Researcher: The target is a HIT family protein from Marinococcus.

Target sequence: MMTSCVFCDWSLEPRQHVVIEHDTWAFLQLEEADRKGAVLEGAGVLIPKAHRETVFDLTPEEWHAMHALLQDVYQYMNDHYEPSGYTIGWNSGEIGGQHIRHAHMHVLPRYQDERLAGQGIRYMFKEGRNARALENHIRSLSYREDS

Starting nanobody, numbered sequentially along the chain: QVQLVESGGGSVQAGGSLRLSCAASGNVSSILDMGWFRQAPGKEREGVAALGTSGSYTYYADSVKGRFTVSLDNAKNTVYLQMNSLKPEDTALYYCAAAEFSFLWYDFYEDFFDYWGQGTQVTVSA

Predicted starting complex, target first:
Amino acid sequence: MMTSCVFCDWSLEPRQHVVIEHDTWAFLQLEEADRKGAVLEGAGVLIPKAHRETVFDLTPEEWHAMHALLQDVYQYMNDHYEPSGYTIGWNSGEIGGQHIRHAHMHVLPRYQDERLAGQGIRYMFKEGRNARALENHIRSLSYREDS
Amino acid sequence: QVQLVESGGGSVQAGGSLRLSCAASGNVSSILDMGWFRQAPGKEREGVAALGTSGSYTYYADSVKGRFTVSLDNAKNTVYLQMNSLKPEDTALYYCAAAEFSFLWYDFYEDFFDYWGQGTQVTVSA
């Protein structure tokens, strides 16, 4: 089976939403990240449109252009999620945790009411189950009592 | 809460085929990924094959590519693993797993799977 890159052809996965598109970059979110209380609520990725395998393969021009998109992403995140902070980073290479071989920068908005509030980049990339606690916690207890 | 029930395990000779099934019940609308892991005696559990419930992405371990096919019947909430050209090294306890978290952009680790079946044994004799 021929496999295509979900970051080269965004329609390959319908749950990928193009939130902001620039000339050489785009910001994407998965549909489930936009739900209130979701694991990694509001998280998304900045991707170059050209197929670069890792962050180290970006051209200087691409690197420069990313800054404009990141500023738009910051404004978008502030407007839609009102986060208290951000964790931003790259995984590069399989050993570094990169499983899609198309460079992508994660942007994780952070909230005071999330389970891992205050934990830095080492902790956030190890703990994928970081959901906000308020309504999620109450709802989780309700489901367990009903089960 | 989601319950997963595997079936279809058994014994076959090398070169044979088996088809595993895993039926999901309960709150299945929250499931984003389903797949199969296996654990051979004396080894750590490893991912075998998985898919997103949207139908648009799959994962296969290198050791099974071309021989195994994962598929999903959304109407029955059932994921299948068709195993062809079986080898003795495929002998293992096979687990169905489901996640409320997508592996599409993130690492494919068993720690991200929320629900697990009890396992079904597959034994391949030389």

Modeller: All structures and binding effects here are predictions, not experimental findings.

Researcher: Which way does binding move with glutamate in place of the nanobody's Asp33?

Modeller: Downward, in the prediction. This CDR1 aspartate has no steady target contact, and the mutant has no reliable pose, so contacts don't explain the decline. The starting design remains the incumbent.

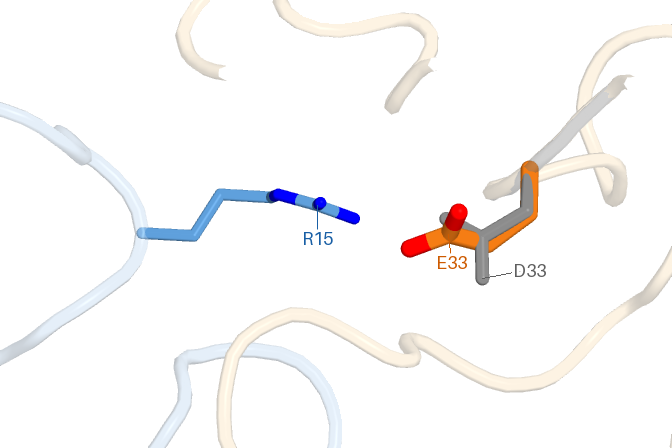
Glutamate in place of Asp33, overlaid on the earlier pose near target Arg15, with the old side chain gray, the new orange and target residues blue. These views use one predicted model apiece and draw its polar contacts as dashes; a bond that most other predictions lack is treated as absent in the text.

Researcher: Would I miss a better binder by dropping the mutant with tyrosine in place of Ser54, aspartate in place of Ser56 and glutamine in place of Leu104?

Modeller: No, predicted binding falls sharply. In the incumbent, both CDR2 serines hydrogen-bond to target Glu13, while Leu104 in CDR3 rests against target Val6 and Glu13. The mutant's placement is uncertain. Aspartate might repel Glu13, but no substitution can be blamed alone.

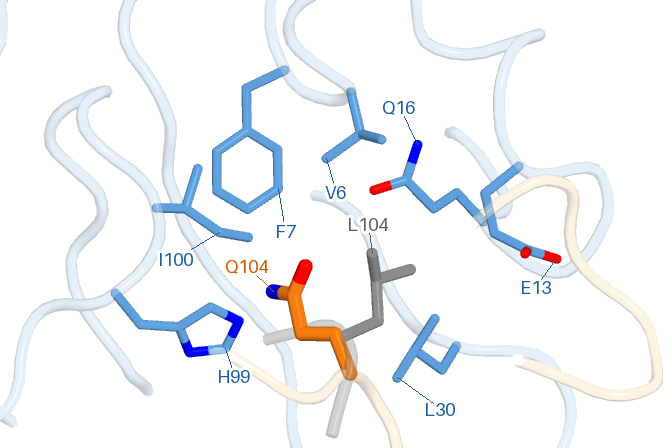
Glutamine in place of Leu104, overlaid on the earlier pose near target Val6 and Glu13.

Researcher: Does binding go down with valine in place of Trp105?

Modeller: Yes, predicted binding drops. This CDR3 tryptophan nestles among target Phe7, Gln16, Leu28, Gln29, Leu30, Gly44 and Val45, and hydrogen-bonds to Gln16. Valine yields no dependable pose; it is probably too small for this pocket, and its side chain cannot hydrogen-bond.

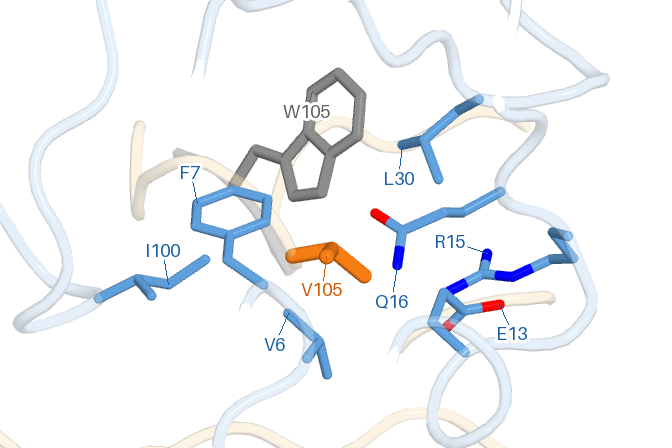
Valine in place of Trp105, with target Phe7, Gln16 and Leu30.

Researcher: What is the direction for leucine in place of Tyr57?

Modeller: Predicted binding deteriorates. This CDR2 tyrosine only grazes target Glu13 and Arg15, and the mutant's position is unresolved, leaving the cause unclear.

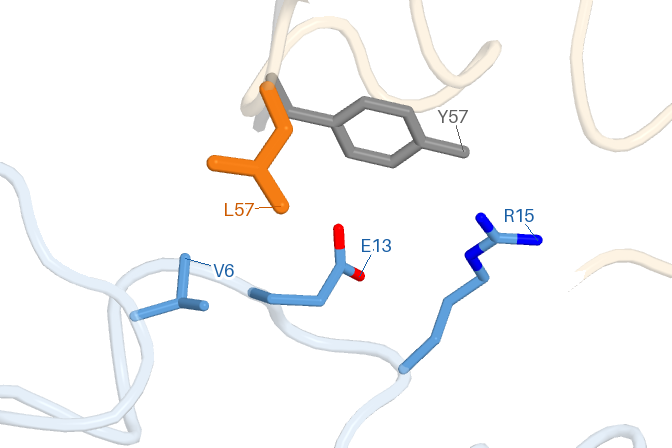
Leucine in place of Tyr57, with target Glu13 and Arg15.

Researcher: Is a better binder lost if I skip histidine in place of Ser56, glutamine in place of Tyr106 and glutamate in place of Asp114?

Modeller: No, computed binding declines, with no convincing pose. The substitutions disturb Ser56's hydrogen bond to target Glu13 and remove a CDR3 ring lying against target Leu40 and His106. Asp114, also in CDR3, has no lasting contact here. Their effects can't be separated.

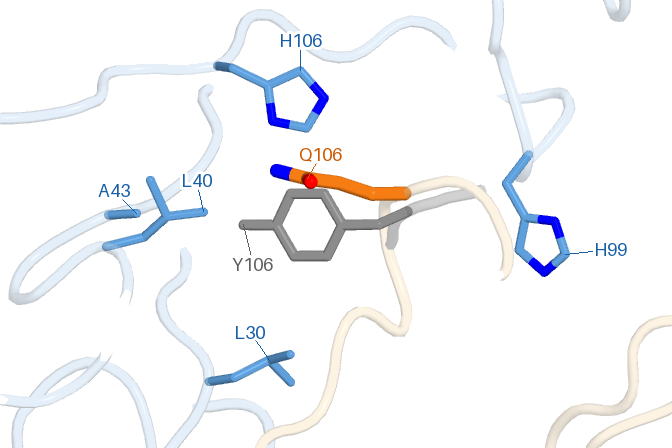
Glutamine in place of Tyr106, with target Leu40 and His106.

Researcher: Does binding fall with arginine in place of Asp107?

Modeller: Yes, in the prediction. This CDR3 aspartate just brushes target Gly97 and His99. The mutant has no settled pose, so poor tolerance of a long, positive side chain is only a guess.

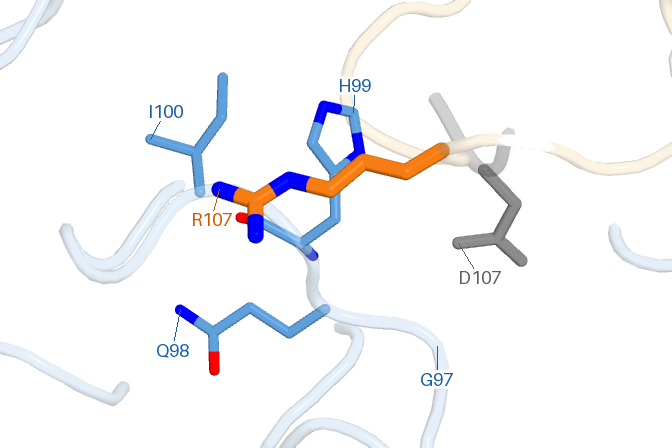
Arginine in place of Asp107, overlaid on the earlier pose near target Gly97 and His99.

Researcher: Which way does isoleucine in place of Tyr106 take binding?

Modeller: Downward, as modelled, and the pose is uncertain. Isoleucine is hydrophobic but branched, so target Leu40 and His106 may prefer a flat ring, which the earlier glutamine also lacks.

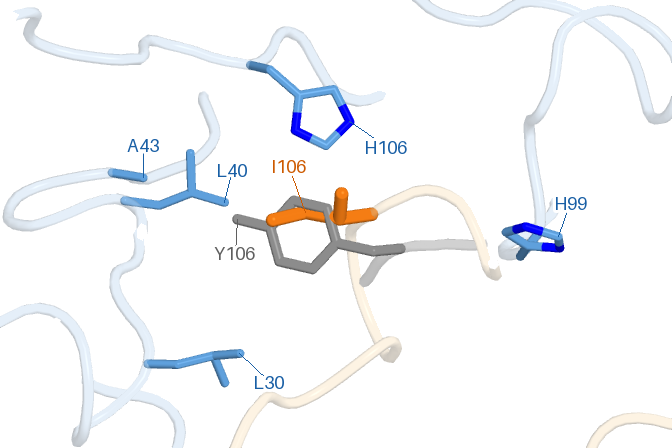
Isoleucine in place of Tyr106, with target Leu40 and His106.

Researcher: Would dropping arginine in place of Trp105 cost me a better binder?

Modeller: No, predicted binding is far weaker. No trustworthy pose emerges. Arginine is long and can hydrogen-bond, but burying its charge beside target Phe7, Leu30 and Val45 is probably costly.

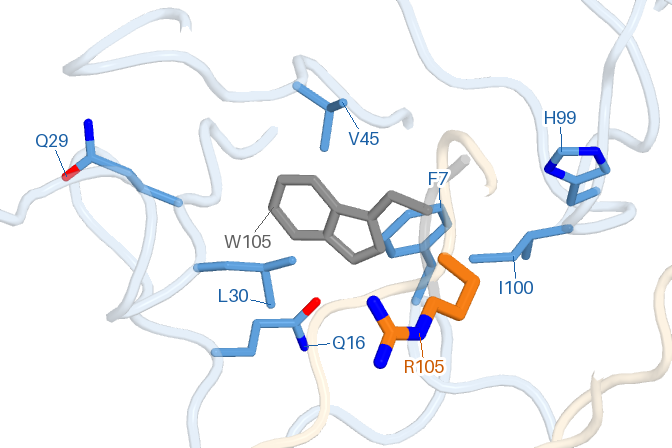
Arginine in place of Trp105, with target Phe7, Leu30 and Val45.

Researcher: Does binding decrease with serine in place of Phe101, proline in place of Ser102 and phenylalanine in place of Leu104?

Modeller: Yes, it is predicted to. In the incumbent's CDR3, Phe101 covers target Val39 and Leu40, Ser102 skims Arg15, Leu30 and Glu32, and Leu104 meets Val6 and Glu13. The mutant can't be placed confidently. Lost packing, a stiffer backbone or crowding could each contribute.

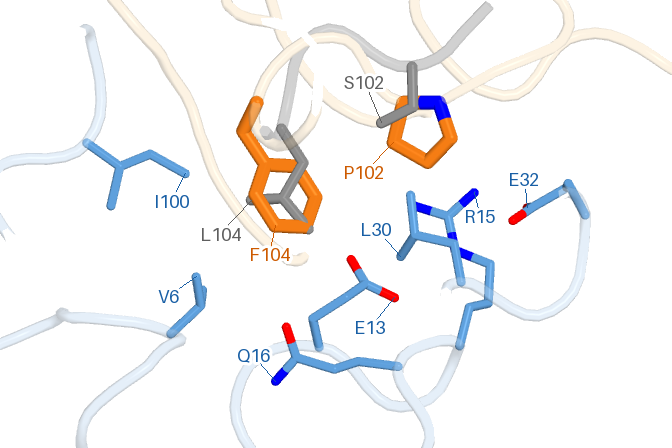
Phenylalanine in place of Leu104 and proline in place of Ser102, with target Val6, Glu13 and Glu32.

Researcher: What direction does valine in place of Phe112 give?

Modeller: Predicted binding worsens, without a reliable pose. Phe112 has no consistent target contact; it might instead support its own CDR3 loop.

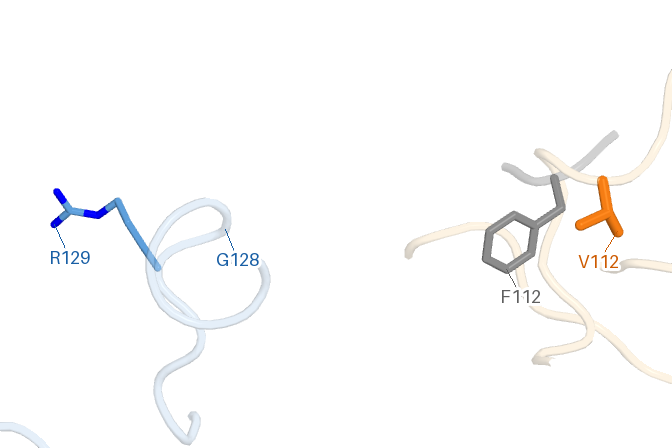
Valine in place of Phe112, with target Gly128 and Arg129.

Researcher: Would I overlook a better binder by omitting glycine in place of Ser56, tyrosine in place of Phe103 and leucine in place of Phe113?

Modeller: No, modelled binding declines and the pose is doubtful. Neither CDR3 phenylalanine steadily touches the target. Glycine removes the hydroxyl available to target Glu13, a possible but unisolated cause. The starting design is still the incumbent.

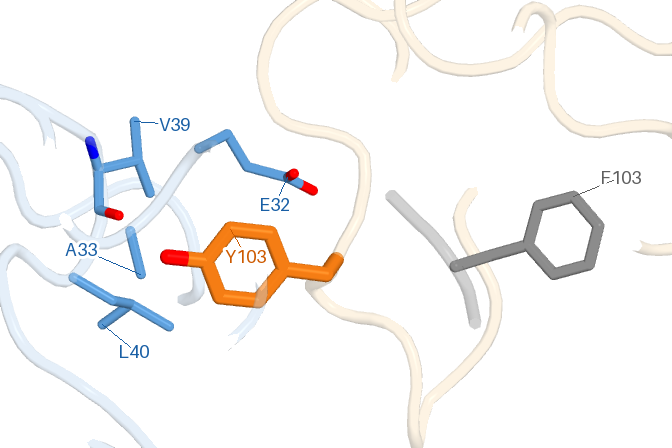
Tyrosine in place of Phe103, overlaid on the earlier pose near target Val39 and Leu40.

Researcher: Does binding go down with tyrosine in place of Trp105?

Modeller: No, predicted binding goes up instead. Tyrosine keeps the hydrogen bond to target Gln16 and all the pocket contacts except Gly44, while the nanobody's Leu104 gains target Leu30. Given valine and arginine, the pocket seems to want an uncharged aromatic, and the smaller ring may fit more comfortably. This mutant becomes the incumbent.

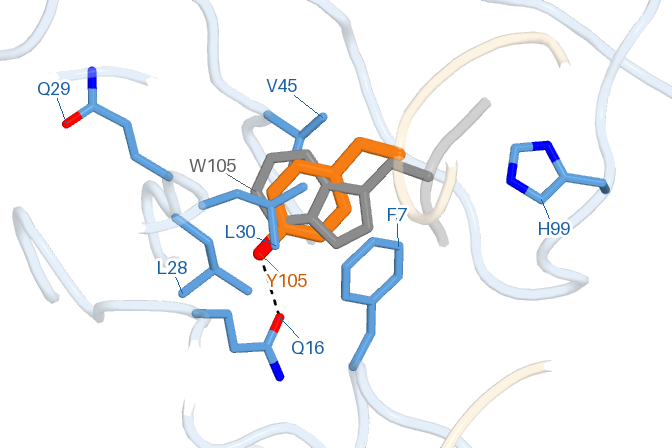
Tyrosine in place of Trp105, with target Phe7, Gln16, Leu30 and Val45.

Researcher: Which way does binding move with arginine in place of Leu32?

Modeller: Upward, in the prediction. This CDR1 leucine touches target Arg15 and Glu32, with a backbone hydrogen bond to Arg15. Arginine loses that bond but keeps the packing and adds salt bridges to target Glu31 and Glu32, which probably outweigh repulsion from Arg15. The nanobody's Tyr109 also reaches target Lys126. This is the new incumbent.

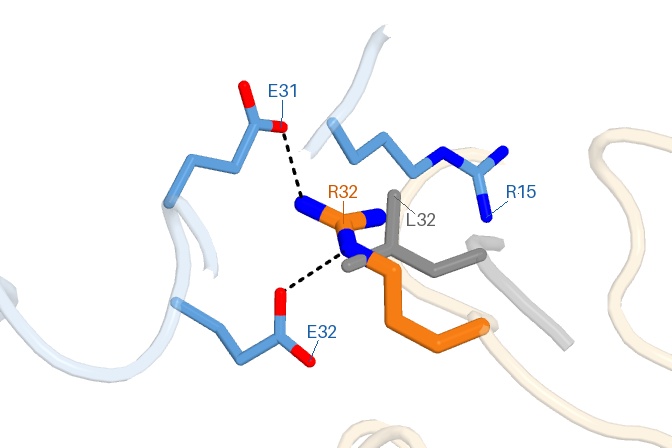
Arginine in place of Leu32, with target Arg15, Glu31 and Glu32.

Researcher: Would leaving out asparagine in place of Asp107 mean missing a better binder?

Modeller: No, predicted binding is about the same. The incumbent's aspartate hydrogen-bonds to target His99, whereas asparagine leans on Gly97. Elsewhere, backbone hydrogen bonds to target Arg35 appear and the Lys126 contact goes. The negative charge seems dispensable in a side chain this size. The incumbent stays.

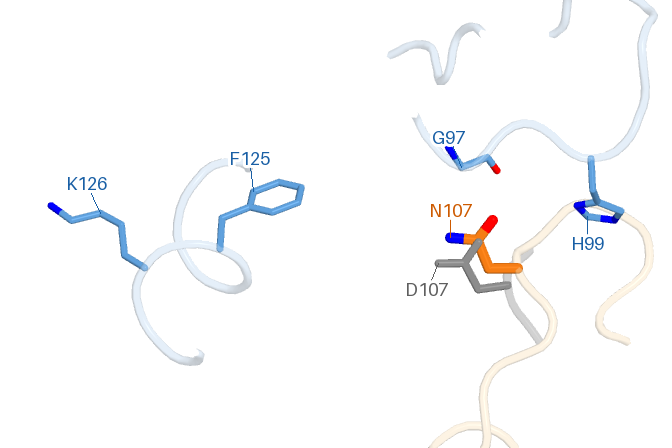
Asparagine in place of Asp107, with target Gly97 and His99.

Researcher: Does binding drop with isoleucine in place of Phe101, leucine in place of Phe103 and leucine in place of Asp114?

Modeller: No, it is predicted to rise. Packing on target Val39 and Leu40 gives way to Ile101's light touch on Glu32 and Val39, and Leu103 grazes target His99. Asp114's salt bridge to target Arg129, present in the incumbent, disappears, while the nanobody's Glu100 gains a backbone hydrogen bond to target Arg35. These contacts don't readily explain the gain, and no substitution earns individual credit. All three carry forward.

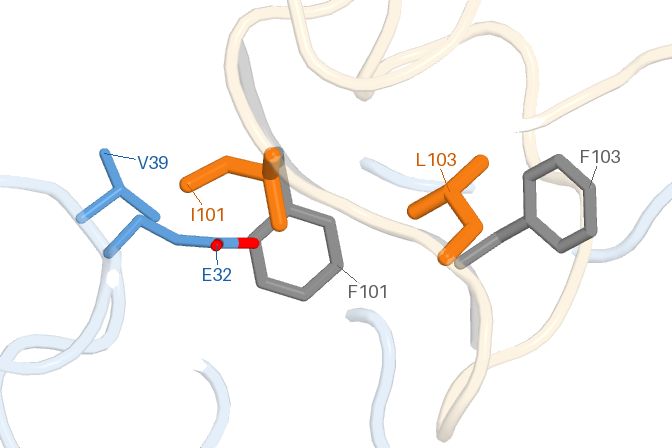
Isoleucine in place of Phe101 and leucine in place of Phe103 near target Glu32 and Val39, with the old binder overlaid on the new pose.

Researcher: What is the direction with glycine in place of Arg32, glycine in place of Ser56 and tyrosine in place of CDR3's Phe108?

Modeller: Steeply downward, as computed. The salt bridges to target Glu31 and Glu32 vanish, as does Ser56's hydrogen bond to target Glu13. The pose shifts, losing contacts with target Arg15 and Arg35. Tyr108 newly meets target His99, and hydrogen bonds form to target Glu94, but these apparently can't compensate. The incumbent stands.

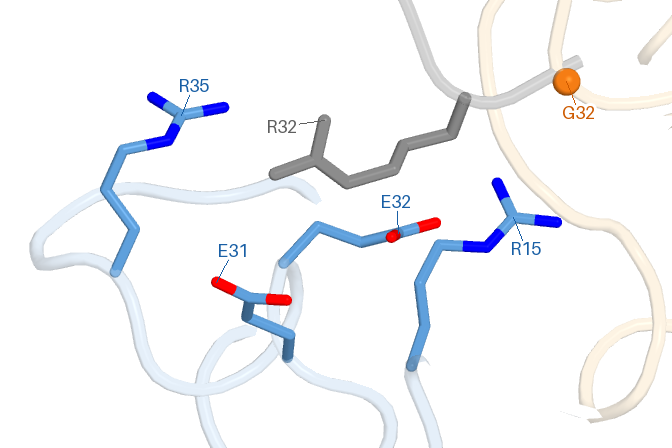
Glycine in place of Arg32, with target Arg15, Glu31, Glu32 and Arg35.

Researcher: Which design is best overall?

Modeller: The one carrying Arg32, Ile101, Leu103, Tyr105 and Leu114. Its predicted binding is far better than the starting design's, with moderate confidence in the interface.

Final sequence: QVQLVESGGGSVQAGGSLRLSCAASGNVSSIRDMGWFRQAPGKEREGVAALGTSGSYTYYADSVKGRFTVSLDNAKNTVYLQMNSLKPEDTALYYCAAAEISLLYYDFYEDFFLYWGQGTQVTVSA

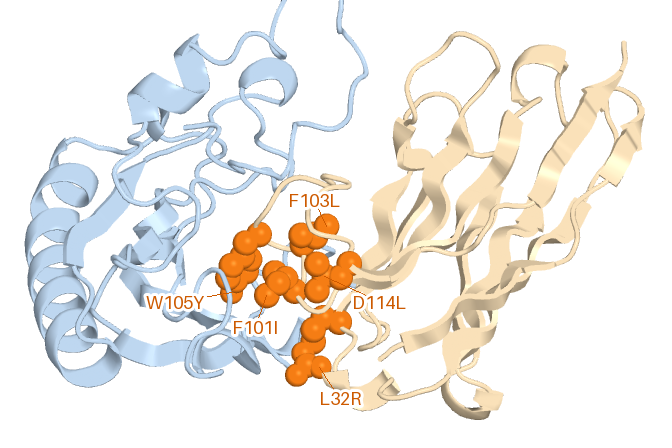
The final complex, target pale blue and binder pale orange, with side chains that differ from the start as orange spheres.

Researcher: What does this target want from a binder?

Modeller: The predictions favor an uncharged aromatic at nanobody position 105, preferably tyrosine, filling the target's Phe7, Leu30 and Val45 pocket and hydrogen-bonding to Gln16. They also favor Tyr106 against target Leu40 and His106, and Arg32 pairing with target Glu31 and Glu32. Small hydroxyl side chains at 54 and 56 for target Glu13, and leucine at 104 for target Val6, look worth keeping, though these only change in combination.

They disfavor valine or arginine at 105, isoleucine at 106 and arginine at 107. Scant contact doesn't make a position free to change: substituting Asp33, Tyr57 or Phe112 also weakens predicted binding.